# A helical minibinder against a BlaI/MecI/CopY family regulator

The binder covered a largely helical surface of this bacterial transcriptional regulator, where aromatic and aliphatic side chains lay between charged edges. It was a 68-residue minibinder made of two helices joined by a loop.

Target sequence: MAKEEITPSEWQIMEVLWACGEPLTSSEVYKRMQGNVDMSMRMVRVLMNRLNQKDILGYTVDEHDSRVYHYYVQRSREECVKEKSRKFVDSYFSGSGTNAMAALLQSFALTDEQIKELEEILEKSKGQNAESSDKKSS

Starting binder: MSDEEDKKFLKMIREFLRIARPLISAFNELIKRSPNPAKVRQQLDFMIEVFKYAFEFMIEDFEKKKKQ

Here is the predicted structure of the unmutated complex.
């Protein structure tokens, strides 16, 4: 349970498998990630093997080629999202809310560019929304 | 049934919203600026989903504490 946390890179792979809803080979996962996520074929293979060792993915062996594995999910997306949310809440209340929020944002696998843009928007918003009006809106 | 516990809980919720609300607004601005708005929208939807369950767990944890 605690030792089997899905890392941000592994989560990107899981989103492909959950969206597809049927077993995929690592090559098929890699192809579906092209254009959205910059991940090498080698990294996809390593991470899918780690997800299998964590018992998050199972596999069946291809009927015609015993070296080809068809990976299937063993944990629903909803279960995994709830676990992520539970860990966020536990961290939030046992420590600094700012640190917990920062850790959560890092787990979303945002690109460096997205993080920079978010920081710029938030900084601008602080200058405008941090005005003395403590009741922003209801 | 402690007034102190209720006030403490409400303060925690207000602090969470103080951070979460501007963050959601920032994602909406990012969608407007992004060359791939659909992807940013998916990231926003994911964050909102996590926040929804977090809220449910905060309420559950608070209710358990009151029963202790």
């Amino acid at each position: 349970m605690a030792k089997e946390e899905i890392t941000p890179s592994e989560w990107q792979i899981m989103e492909v498998l959950w969206a597809c809803g049927e077993p995929l080979t690592s090559s098929e996962v890699y192809k579906r990630m092209q254009g959205n996520v910059d991940m090498s074929m080698r990294m996809v293979r390593v991470l899918m093997n780690r997800l299998n060792q964590k018992d998050i993915l199972g596999y069946t062996v291809d009927e015609h080629d015993s070296r080809v594995y068809h990976y299937y999910v063993q944990r629903s997306r909803e279960e995994c999202v709830k676990e992520k949310s539970r860990k966020f809440v536990d961290s939030y209340f046992s420590g600094s809310g700012t640190n917990a929020m920062a850790a959560l944002l890092q787990s979303f696998a945002l690109t460096d560019e997205q993080i920079k843009e978010l920081e710029e928007i938030l900084e601008k918003s602080k200058g405008q929304n941090a005005e003395s009006s403590d009741k922003k809106s209801s | 049934m402690s007034d102190e516990e209720d006030k403490k809980f409400l303060k925690m919720i207000r602090e969470f919203l103080r951070i979460a609300r501007p963050l959601i607004s920032a994602f909406n601005e990012l969608i407007k600026r992004s060359p791939n708005p659909a992807k940013v929208r998916q990231q926003l939807d994911f964050m909102i989903e996590v926040f929804k369950y977090a809220f449910e767990f905060m309420i559950e944890d608070f209710e358990k504490k009151k029963k202790q």

Binder helix 1 ran from target F93 past M101 to L118 and I121. Helix 2 lay along the target helix bearing V81, S85 and F88 and also met target W11 and F108. Below, residues belong to the binder unless identified as the target's.

All structures and binding effects here came from computation, and none was measured. Each round applied a pair of changes to the best design so far and was judged against it.

## Along the target's V81 and I121 helices

In round 1, E29A+F57K was predicted to be severely damaging. E29 had rested on target I121, and F57 had lain across target K82, S85 and R86. The variant could not be placed reliably, so its contacts were unknown. A lysine between two basic target residues may have been repelled.

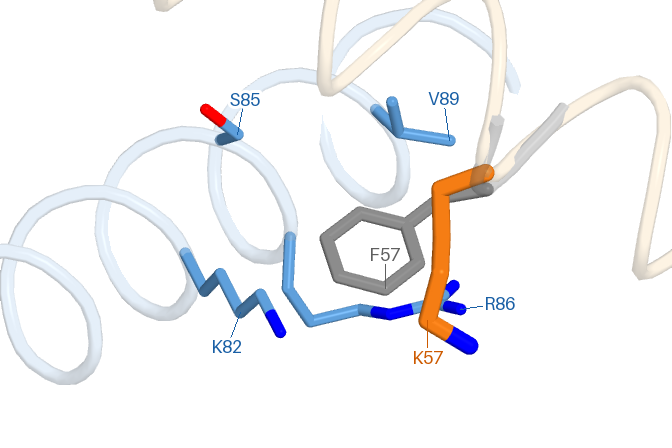
F57K overlaid on the earlier pose near target K82, S85, R86 and V89, with the old side chain gray, the new one orange and target residues blue. These views use one predicted model apiece and draw its polar contacts as dashes; the text goes by what most predictions agree on, which may be fewer bonds.

Round 2 tried E29Y+Y53H, and computed binding went down. Y29 still touched target I121, but H53 kept only target K82, giving up the tyrosine's hydrogen bond to target E78 and its contact with V81. Helix 1 also lost contacts with target Q114, I121 and L122, so either change could have been responsible.

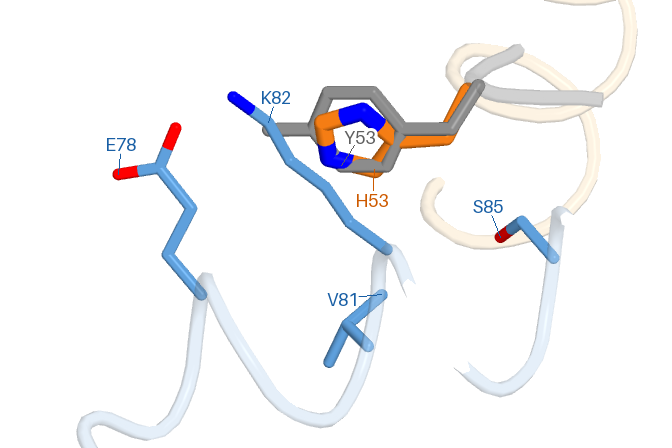
Y53H beside target E78, V81, K82 and S85.

A26V+A54V, in round 3, was expected to give a much weaker binder. A26 had sat against target I121 and L122, and A54 against target F88. No dependable pose emerged. Valine branches close to the backbone and suits helices less well than alanine, so crowding or helix strain was plausible.

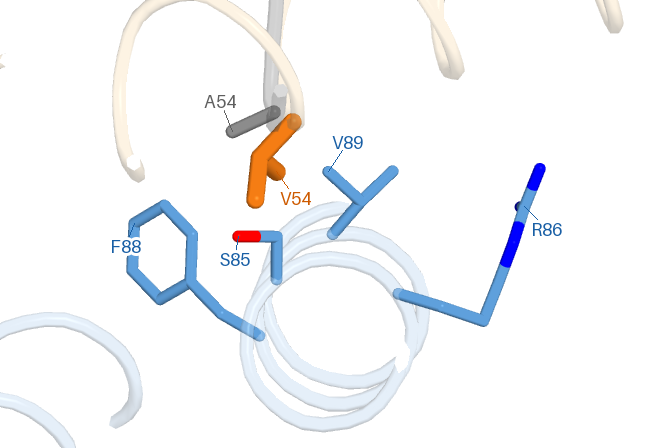
A54V overlaid on the earlier pose, with target S85, R86, F88 and V89.

## The patch around target Y92 and F93

Round 4 brought M12Q+F55Y, which was predicted to be beneficial. Q12 preserved the methionine's contact with target F93 and added a backbone hydrogen bond with target Y92, while F9 and M58 made new contacts on this aromatic patch. Position 55 had no lasting target contact with either side chain, although an indirect contribution remained possible. Both changes were carried forward.

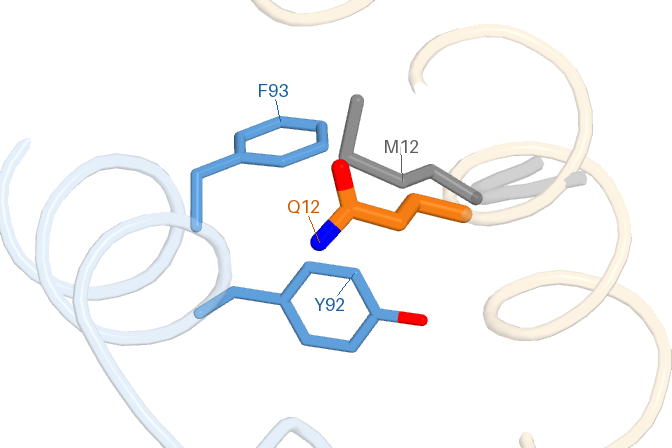
M12Q next to target Y92 and F93.

With E15D+F57Y in round 5, computed binding fell. D15 leaned on target Y92, which E15 had only grazed. Y57 hydrogen-bonded to target D90 and touched R86 and V89, but left target K82 and S85. Meanwhile, Q12 and F16 lost their backbone hydrogen bonds with target Y92, suggesting that the new contacts came at the expense of more useful ones.

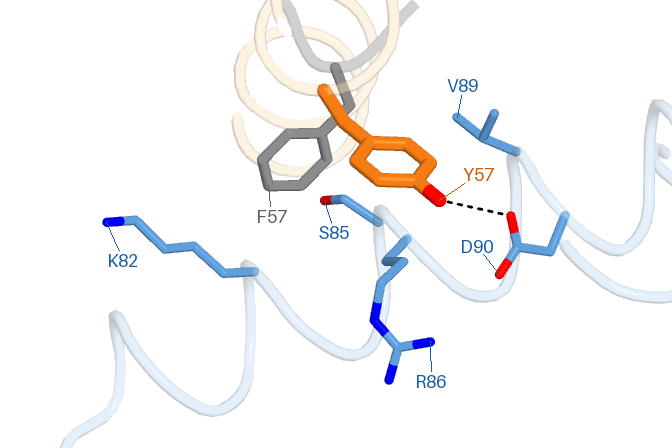
F57Y among target K82, S85, R86, V89 and D90.

## The hydrophobic middle, from target W11 to M101

Round 6, F46W+Y53N, was predicted to be strongly deleterious and yielded no trustworthy complex. F46 had fitted against target W11, K84 and F108, where tryptophan may have been too bulky. Y53 had bonded to target E78, probably beyond an asparagine's reach.

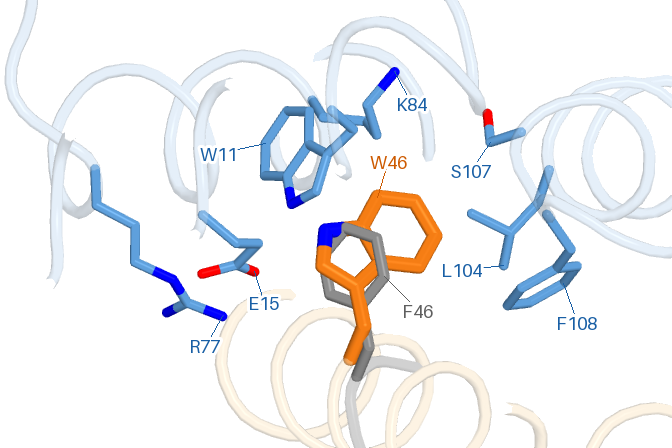
F46W with target W11, E15, R77, K84, L104, S107 and F108.

Computed binding dropped steeply for Q43M+Y53G in round 7, and the pose was again unresolved. Methionine could not reproduce the hydrogen bond from Q43 to the backbone of target A109. Glycine removed the side chain that had covered target V81 and K82 and may also have loosened helix 2.

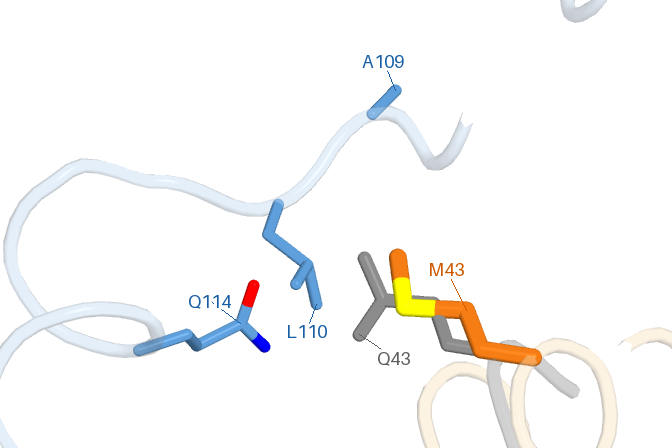
Q43M near target A109, L110 and Q114.

The round 8 variant, D3E+F16L, was expected to be a weaker binder. Position 3 stayed clear of the interface. F16 had nestled against target F88, Y92 and M101, whereas L16 merely brushed target F88 and F93. The backbone hydrogen bonds with target Y92 disappeared, although E15 formed a new bond to that residue. Leucine probably underfilled this aromatic site.

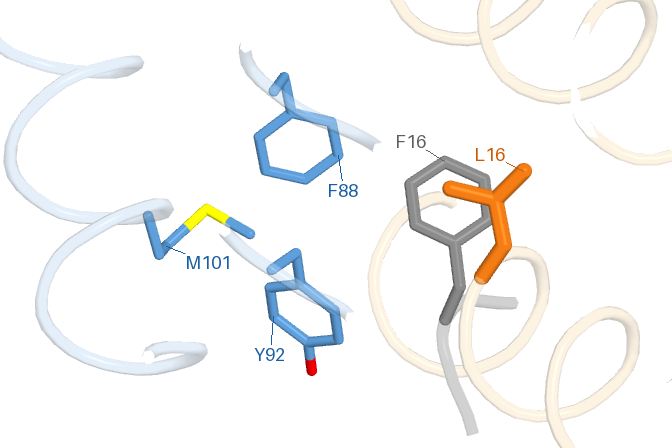
F16L facing target F88, Y92 and M101.

In round 9, F46L+Y53N was predicted to be advantageous. L46 retained target W11 and F108 while releasing K84, and N53 traded the tyrosine's contacts for a hydrogen bond to target S85. Q43 settled against target A109 and L110, and binder N36 bonded to the backbone of target N36. This variant differed from that of round 6 only at position 46, so alongside N53 the predictions clearly preferred leucine to tryptophan. It became the best design so far.

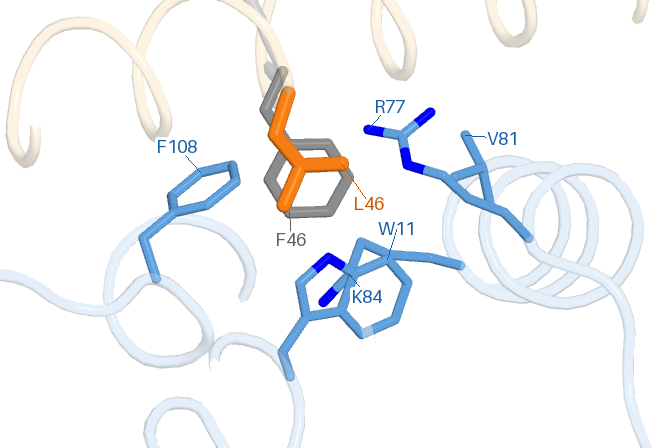
F46L with target W11, R77, V81, K84 and F108.

Round 10 tested Q12H+V50A, a pair predicted to be highly damaging. H12 stayed on target F93 and made a backbone hydrogen bond with target Y92. A50 had a backbone hydrogen bond with target S85 but lacked valine's packing against target K84, S85 and L104, and N53 lost hold of target S85. A gap in the middle of the interface seemed the likelier cause.

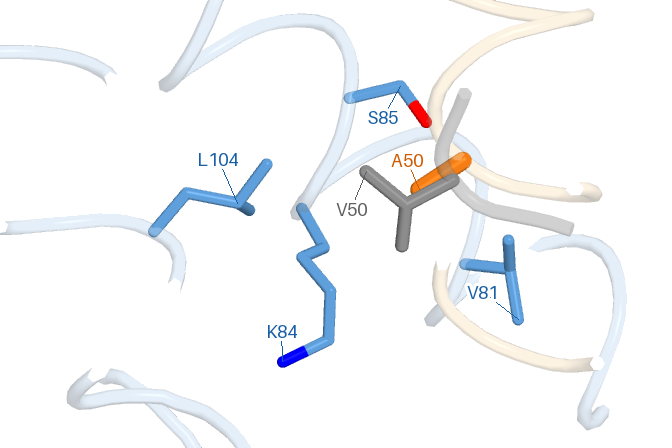
V50A opposite target V81, K84, S85 and L104.

For I19V+L46F in round 11, computed binding went sharply down. V19 still reached target M101, and the restored phenylalanine added target V81 and K84 to its neighbours. However, the hydrogen bonds of N36 and N53 were lost, as was the packing of Q43 on target A109. The larger ring may have shifted helix 2, though the shorter residue at 19 could also have mattered.

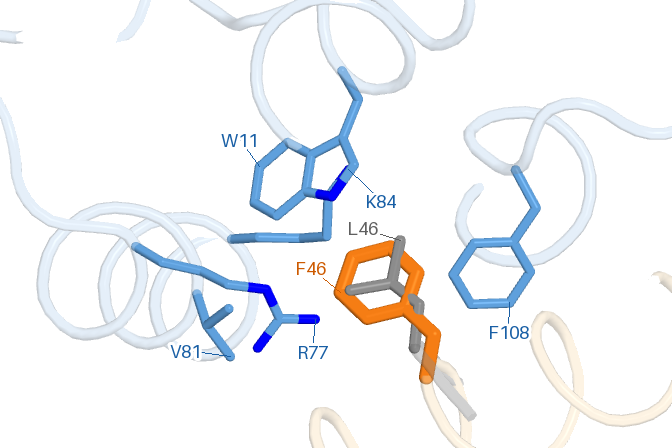
L46F with target W11, R77, V81, K84 and F108.

## The binder's turn and the region around target A109

L23N+Q43P, in round 12, was expected to bind far more weakly. L23 had touched target L118 and L122, and polar N23 kept only the latter. P43 remained on target L110 but lost both the packing and the hydrogen bond at target A109. Asparagine against a greasy surface and proline within a helix were both plausible liabilities.

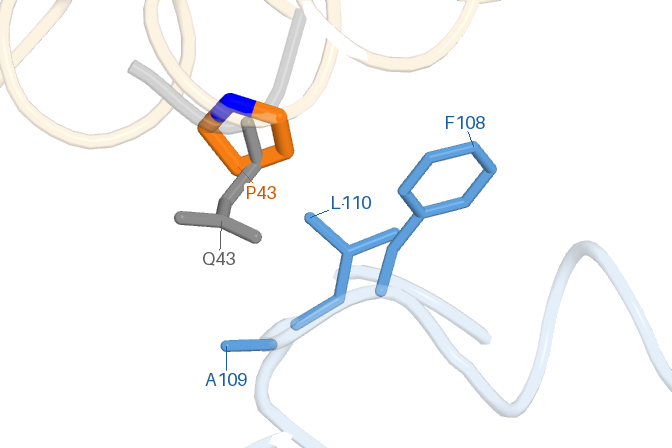
Q43P beside target F108, A109 and L110.

Round 13 introduced K39L+A54S, and computed binding went up. K39 had skimmed target Q12 and N36, and L39 just as lightly touched target Q12, V37 and A109. S54 stayed against target F88, as alanine had. L23 gained target M101, while N53 left target S85. These small shifts did not clearly explain the result. Both changes were kept.

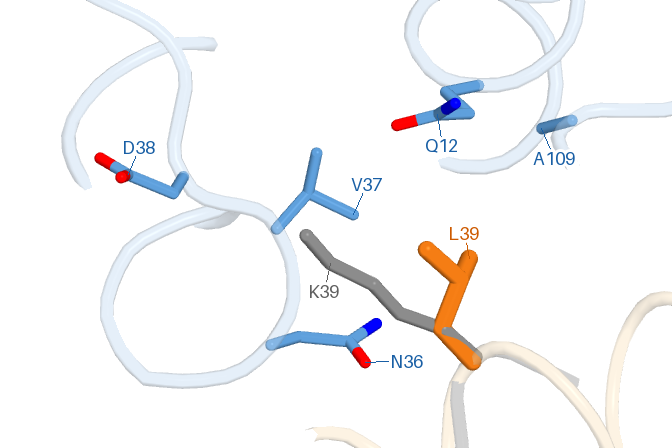
K39L near target Q12, N36, V37, D38 and A109.

In round 14, L39Q+K65A was predicted to be deleterious. Q39 formed hydrogen bonds to target Q114 and the backbone of target A109, while position 65 made no sustained target contact before or after. F9 lost target F93 and L23 lost target L118, although helix 1 gained contacts elsewhere. The new bonds may not have repaid the cost of taking polar groups out of water.

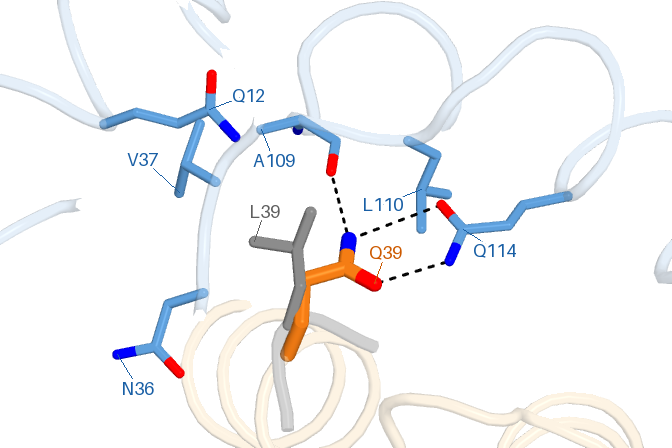
L39Q with target Q12, N36, V37, A109, L110 and Q114.

## The flanks at target L118 and Y92

A weaker binder was expected from A26Y+N36Y in round 15. A26 had touched target I121, and Y26 extended to target L118 and E117, hydrogen-bonding to the latter. Yet L23 and L30 both lost target L118, as though the ring had displaced them. In the loop, Y36 packed on target G35 and N36 in place of the asparagine's hydrogen bond.

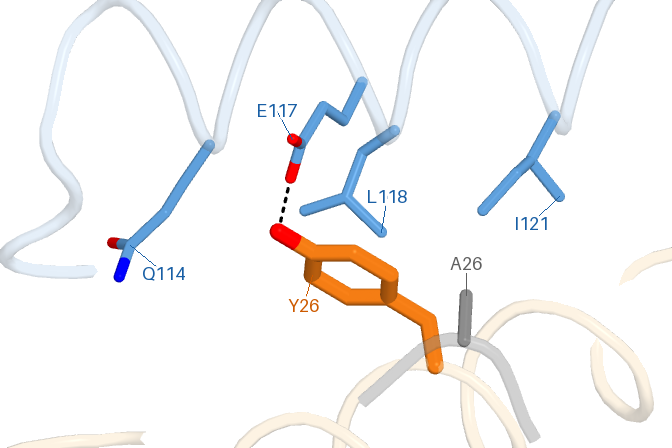
A26Y against target Q114, E117, L118 and I121.

Round 16 made E15G+Q42A, which was predicted to be very damaging. Position 15 only grazed target Y92 before and after, and A42 lost the glutamine's faint contact with target E15. Such marginal contacts hardly explained the size of the drop. Glycine may have destabilized helix 1, and L23, N36 and Q43 all lost contacts.

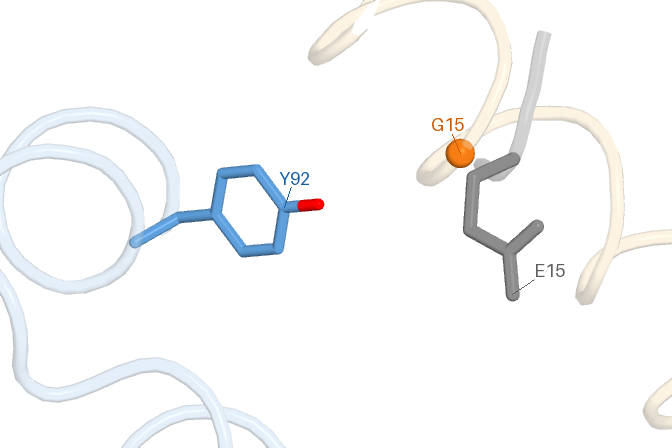
E15G next to target Y92.

## The complete interface

The best design overall came from round 13 and carried M12Q+K39L+F46L+Y53N+A54S+F55Y. It was expected to be a much stronger binder than the starting design, and its interface was modelled with confidence.

Final binder: MSDEEDKKFLKQIREFLRIARPLISAFNELIKRSPNPALVRQQLDLMIEVFKNSYEFMIEDFEKKKKQ

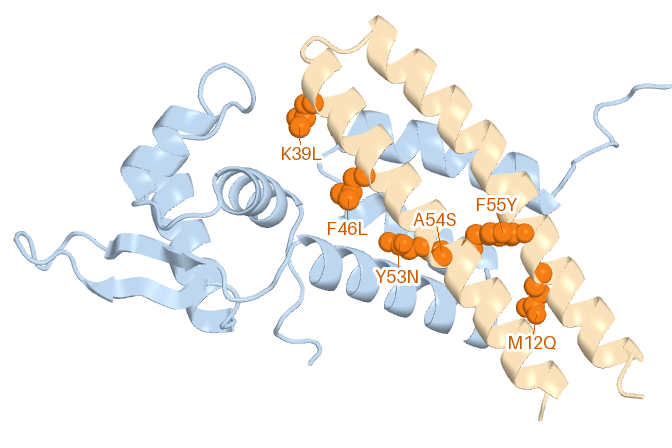
The whole final complex, with the target pale blue, the binder pale orange and side chains that differ from the start as orange spheres.

Because changes came in pairs, most preferences remained inferences. On helix 1, the predictions favored an aromatic F16 against target F88, Y92 and M101, with F9 and Q12 at target F93 and Y92. They also favored hydrophobic I19, L23, F27 and L30 along target M101, L110, L118 and L122, and a small A26 at target I121.

On helix 2, they favored a medium aliphatic residue at 46 against target W11 and F108, valine at 50 against target S85 and L104, a small residue at 54 facing target F88, and phenylalanine at 57. Q43 supplied a hydrogen bond to the backbone of target A109, and leucine was preferred at 39. M47, F51 and M58 completed the hydrophobic face, while R33, E49 and D61 formed salt bridges with target E117, R77 and R86, respectively, though none of these was varied.

The predictions disfavored designs with extra bulk at 26 or 46, valine at 54, smaller side chains at 16 or 50, a polar residue at 23, lysine at 57, or glycine or proline introduced into a helix. New hydrogen bonds tended not to help when established packing was lost with them.